Side-chain changes in a minibinder against a poly A polymerase head domain

The surface covered by this binder is a patch of loops, flanked by strand and helix residues, that mixes aromatic side chains with charged ones. It belongs to a poly A polymerase head domain-containing protein from candidate phyla bacteria.

Target sequence: MTIFEKVKKLDLPPGEYVVIGAGILEALGIRNTHDVDIIVAQKLFEKLRESKIYKEEIRWNKIFLIGNQIEIGIKLDWENYSTTIKEAINTATIIDGVPFLNLEETIKFKKAMGREKDFKDIELIEKYLKDSKK

Starting binder, 91 residues: GRPLTEAEARLVLDRYERLMLRFAREIAGTPRGRYFNADMARRIARVLRNNVLPDPTDTAASLRQPLRYVRGEFRMEFSDGELDSAFAGVE

The structures and effects on binding described here are a model's predictions, plausible perhaps, but never measured.

In the starting design, the binder's third and fourth helices gathered around target W60 and N61. Binder R43 and R46 paired with target E79, binder E73 paired with target R115, and Y35 in the binder's second helix lay against target E116 and F119. Each mutant was compared with the parent, meaning the best design up to that point.

Q65W left computed binding about where it was. The glutamine, in the fourth helix, rested against target I58 and hydrogen-bonded to its backbone. Tryptophan did both as well, so its extra bulk seemed to fit without adding anything.

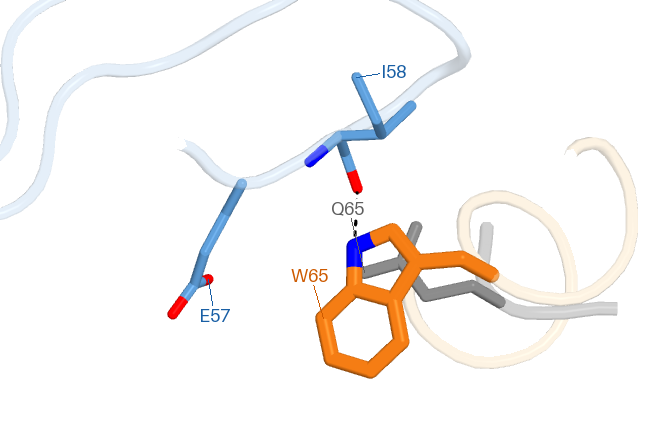
Q65W beside target E57 and I58, with the old side chain in gray, the new one in orange and target residues in blue. The close-ups each come from a single predicted structure, whose polar contacts are dashed; the text follows the consensus of the predictions, so the two can differ.

F74N was predicted to impair binding severely. The phenylalanine, also in the fourth helix, had nestled against target W60, M113 and R115, and with asparagine the binder could not be placed reliably. A small polar amide is probably a poor substitute for a ring among those large side chains.

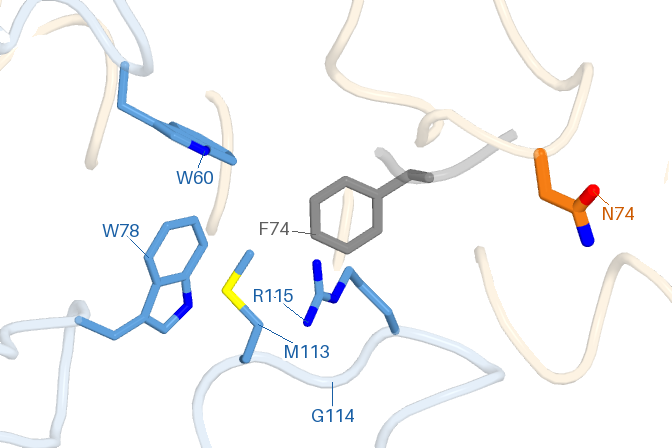
F74N laid onto the parent's pose, with target W60, M113 and R115.

Q65V ranked far worse than the parent and gave no dependable model of the complex. Valine is short and branched, and its side chain cannot form a hydrogen bond, so it may have been unable to engage target I58 as glutamine had.

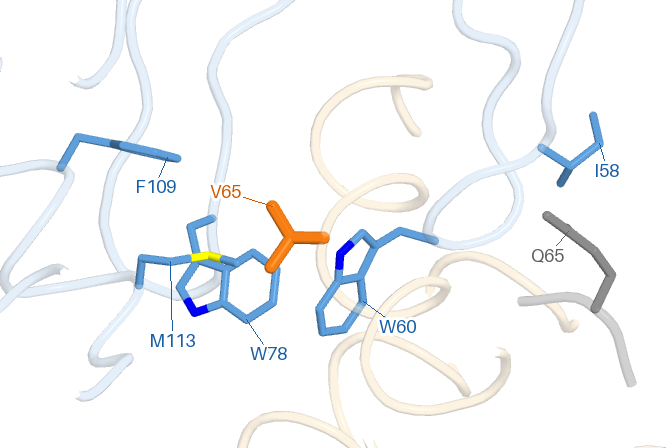
Q65V laid onto the parent's pose, with target I58 and W60.

With Q65I, computed binding also went down steeply, and the binder's position was again uncertain. One more carbon than valine did not help, which suggested that hydrophobicity alone was not enough beside target I58.

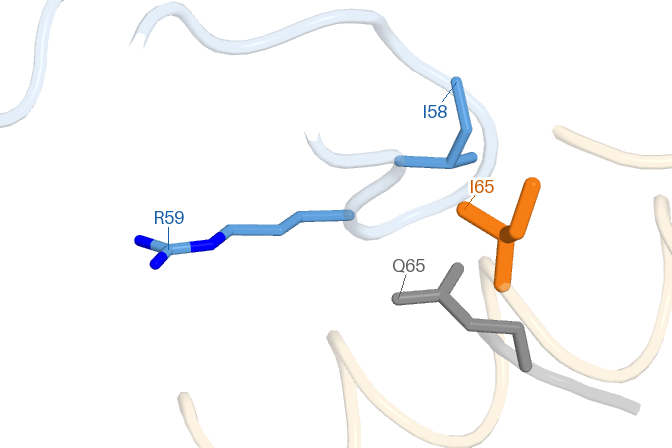
Q65I laid onto the parent's pose, with target I58 and R59.

D58S made little difference to the ranking. The aspartate, in a binder loop, had hydrogen-bonded to target N61, whereas serine only grazed it. That bond appeared dispensable here, and the starting design remained the parent.

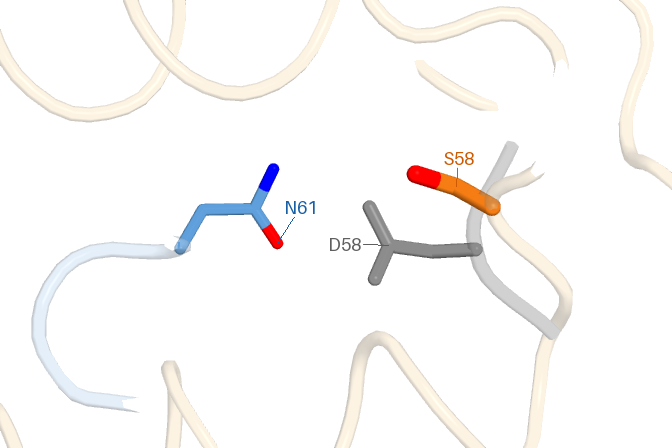
D58S beside target N61.

F74Y was predicted to boost binding greatly and became the new parent. Tyrosine kept the ring's contacts with target W60, M113 and R115 and added a hydrogen bond to the backbone of M113. Its hydroxyl probably supplied a polar anchor at no cost to the packing. The gain came even though binder R43 lost its salt bridge to target E79.

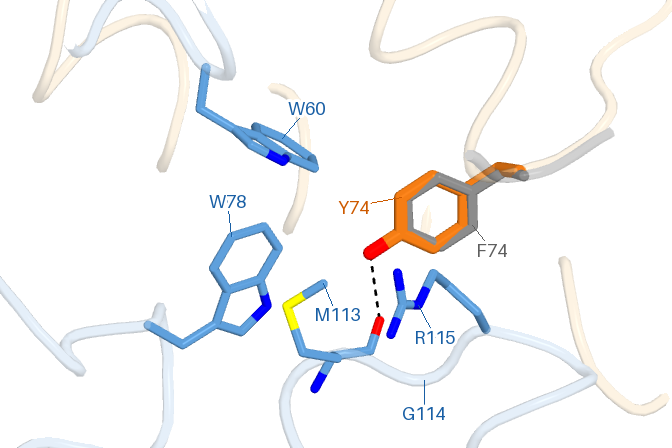
F74Y among target W60, M113 and R115.

Y69I was predicted to diminish binding sharply. This fourth-helix tyrosine had lain against target R59 and W60, and the mutant had no trustworthy bound arrangement. A flat ring offers arginine and tryptophan a broad face that branched isoleucine presumably could not match.

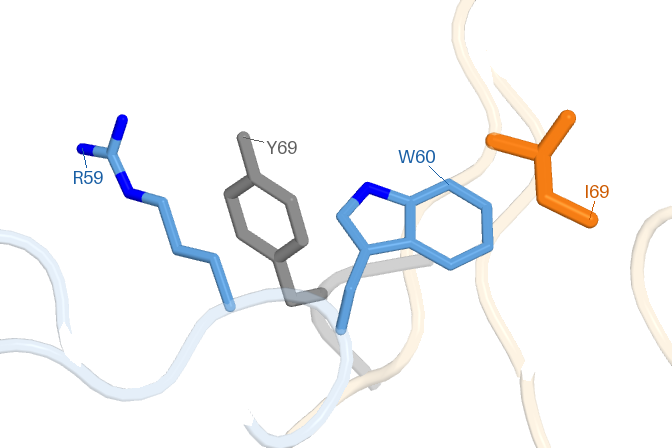
Y69I laid onto the parent's pose, with target R59 and W60.

Q65M ranked far worse, and its placement on the target was unreliable. Methionine is unbranched, so branching could not account for all the losses at this position. Glutamine and tryptophan share a side-chain hydrogen-bond donor that valine, isoleucine and methionine lack. In this parent, however, Q65 touched target I58 without the hydrogen bond, so the contacts left the preference partly unexplained.

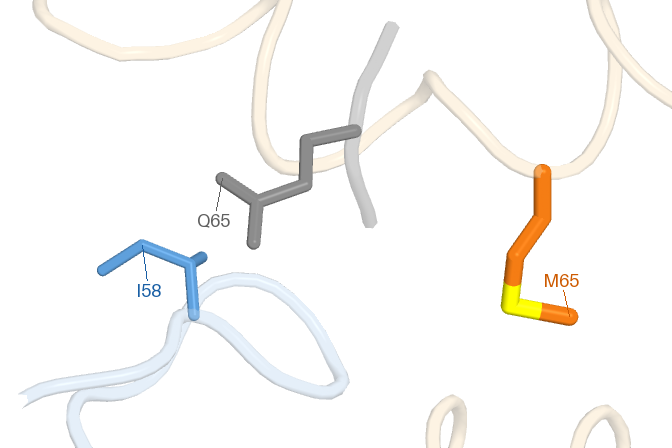
Q65M laid onto the parent's pose, with target I58.

Computed binding went far down with L63H. The leucine, in the fourth helix, had only brushed target N61, yet histidine left no convincing complex. So slight a contact did not explain the loss, and the leucine may instead have supported the binder's own fold.

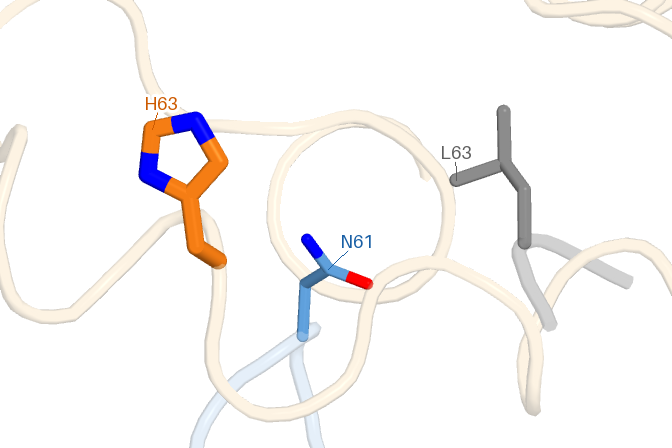
L63H laid onto the parent's pose, with target N61.

R43Y was predicted to impair binding badly. The third-helix arginine had leaned on target E79 and hydrogen-bonded to the backbone of target A112. Tyrosine kept both interactions and also reached target N80, touching it and bonding to its backbone. The added contacts gave no hint of the drop, though a rigid ring may suit this spot less than a flexible polar chain.

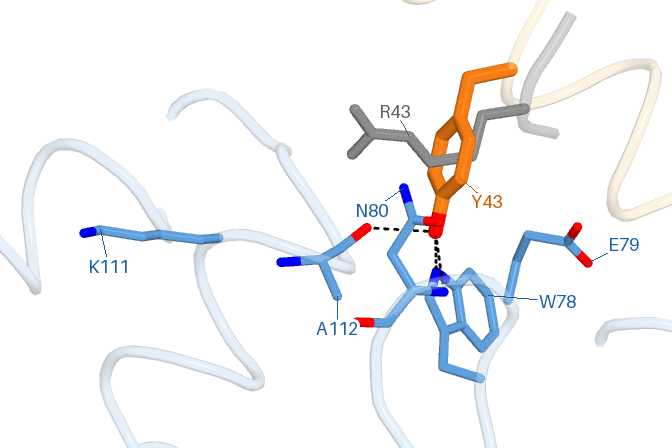
R43Y with target E79, N80 and A112.

L48F ranked level with the parent and was not kept. Either side chain reached target W60 from the third helix, but with phenylalanine, binder P66 and Y69 lost touch with that tryptophan. The larger ring seemed to take up surface its neighbors had already covered.

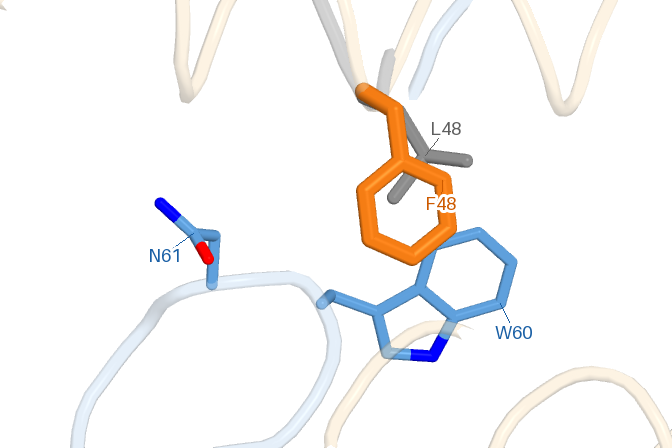
L48F beside target W60 and N61.

P66S was predicted to improve binding and was carried forward alongside F74Y. Proline had sat in the fourth helix against target I58, W60 and N61. Serine hydrogen-bonded to both the backbone and the side chain of N61, and binder R43 regained its salt bridge with target E79. A small hydroxyl group probably suited the polar edge of this target loop.

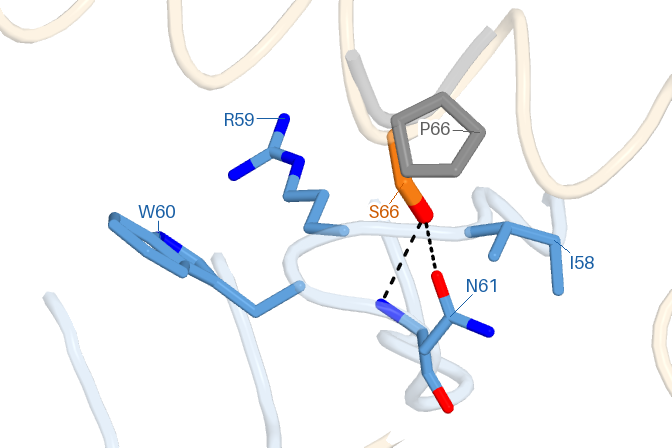
P66S with target I58, W60 and N61.

Computed binding held steady with R43Q, so the arginine stayed. Glutamine gave up the salt bridge but still touched target E79 and bonded to the backbone of target A112. Taken with the tyrosine result, this suggested that a flexible polar side chain mattered more than positive charge.

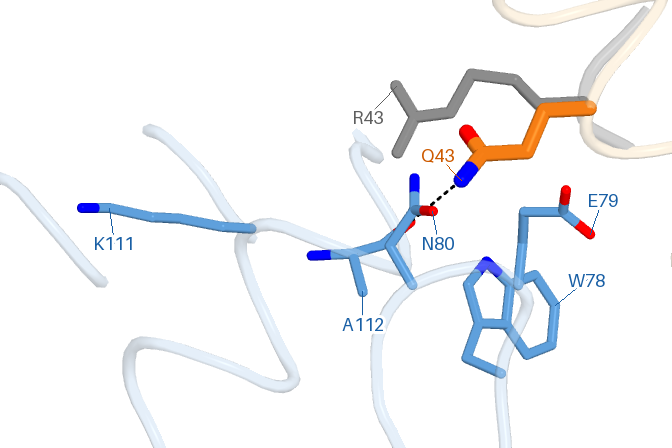
R43Q with target E79 and A112.

Y69F ranked about the same as the parent. Phenylalanine covered target R59 and W60 just as tyrosine had. Given the large loss with isoleucine, the ring looked important and the hydroxyl optional, unlike at binder position 74.

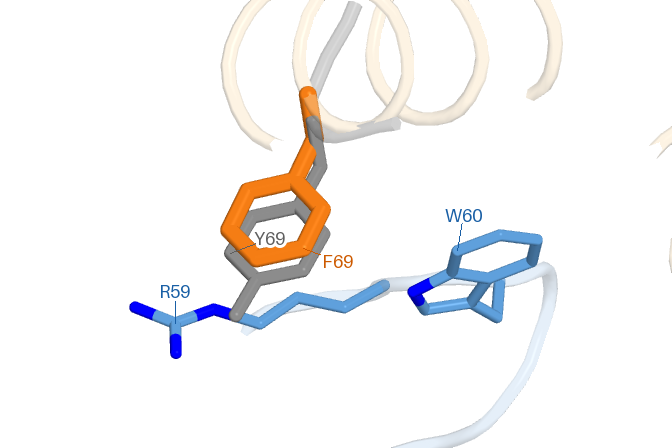
Y69F beside target R59 and W60.

S66W sent computed binding down sharply. Serine's hydrogen bonds to target N61 disappeared, and the tryptophan scarcely met target I58 and W60. Binder I44 and N51 also lost interactions with W60, as did binder V52 with N61. The bulky ring probably pushed the binder off this loop, and a new salt bridge from binder R32 to target E116 did not compensate.

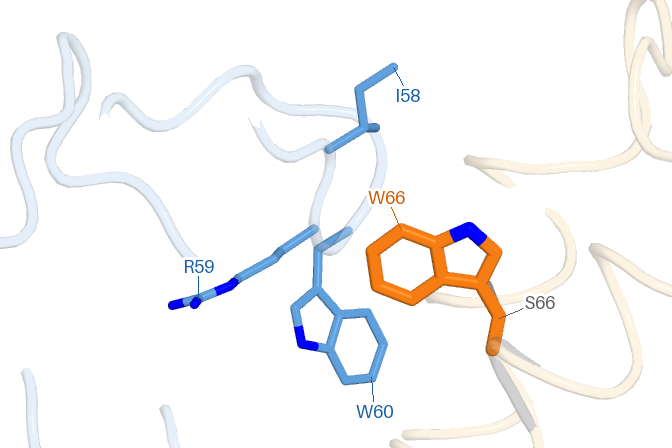
S66W with target I58, R59 and W60, the parent laid onto the mutant's pose.

N51Q had no clear effect on predicted binding. The third-helix asparagine had hydrogen-bonded to the backbone of target W60. Glutamine instead rested against W60 and bonded through its own backbone to target N61, apparently an even trade.

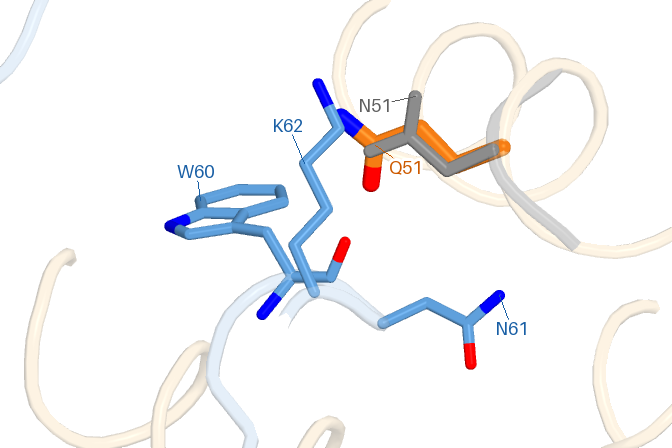
N51Q with target W60, N61 and K62.

D58T ranked better and joined the changes in the parent. Both aspartate and threonine hydrogen-bonded to target N61, so the contacts alone did not explain the gain. Nor was removing the charge likely to be enough, since serine had been neutral in an earlier parent. Threonine's branched side chain may have steadied the binder loop while keeping the bond.

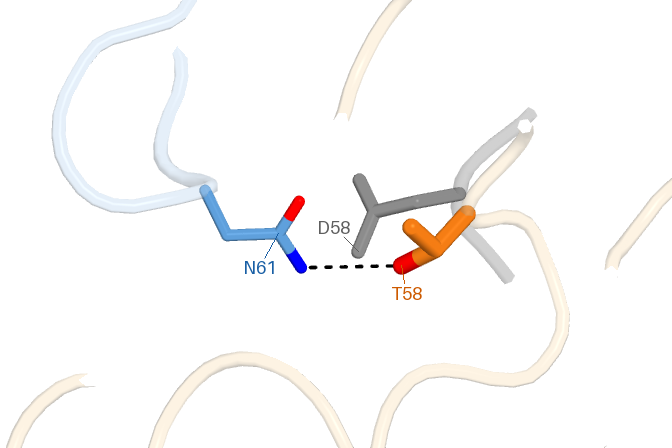
D58T beside target N61.

V52H was predicted to diminish binding. Histidine, like valine, touched target N61 from the third helix, but binder T58 lost its hydrogen bond to N61 and binder S66 lost contact with target W60. The larger residue probably crowded this corner of the interface.

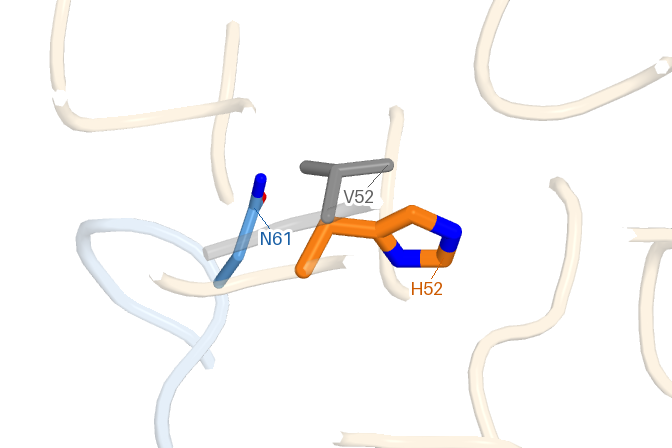
V52H beside target N61.

R75E left the ranking essentially unchanged and was not adopted. The arginine, in a binder loop, had formed a salt bridge with target E116. Glutamate found no lasting partner, while binder Y74 gained contact with target W78. Either the bridge contributed little or the new packing offset its loss.

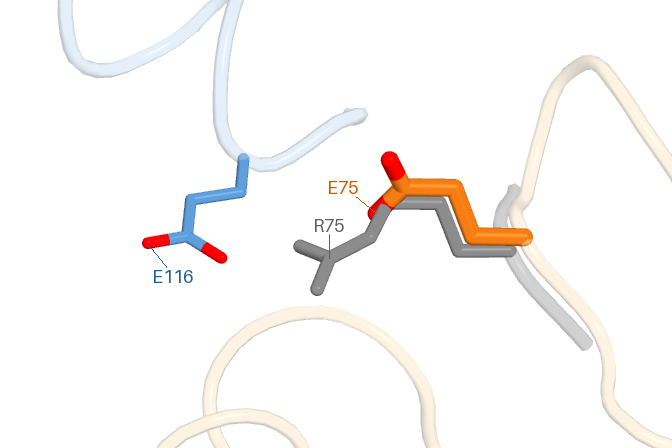
R75E with target E116.

The best design overall was D58T/P66S/F74Y, which ranked far better than the start and had a confidently predicted interface.

Final sequence: GRPLTEAEARLVLDRYERLMLRFAREIAGTPRGRYFNADMARRIARVLRNNVLPDPTTTAASLRQSLRYVRGEYRMEFSDGELDSAFAGVE

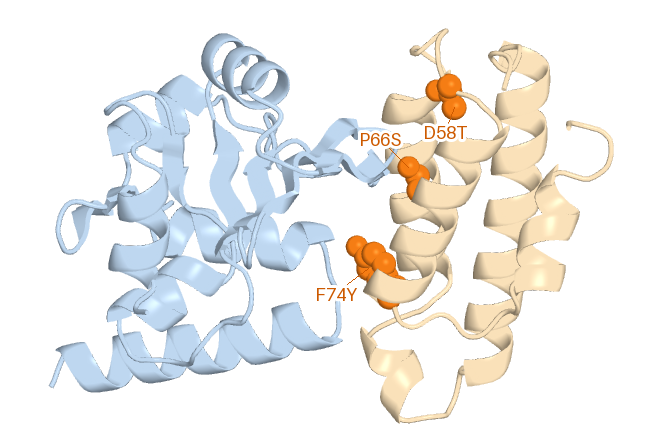
The final complex, with the target in pale blue, the binder in pale orange and the side chains of D58T/P66S/F74Y as orange spheres.

The predictions favored a binder that surrounds target W60, here with I44, V47, L48, S66, Y69, V70 and Y74. Binder position 69 called for an aromatic ring, either tyrosine or phenylalanine, while 74 did best with tyrosine, which also bonded to the backbone of target M113. Around target N61, compact side chains were preferred: threonine at binder position 58 and serine at 66 for hydrogen bonds, and valine at 52 for packing. Binder position 43 accepted arginine or glutamine, 65 accepted glutamine or tryptophan, and the salt bridges from 43 and 75 each looked optional.

The predictions argued against removing the rings at binder positions 69 and 74, putting valine, isoleucine or methionine at 65, and introducing tyrosine at 43, histidine at 52 or 63, or tryptophan at 66. Overall, they favored small, well-placed hydroxyl groups around a preserved aromatic core over added bulk.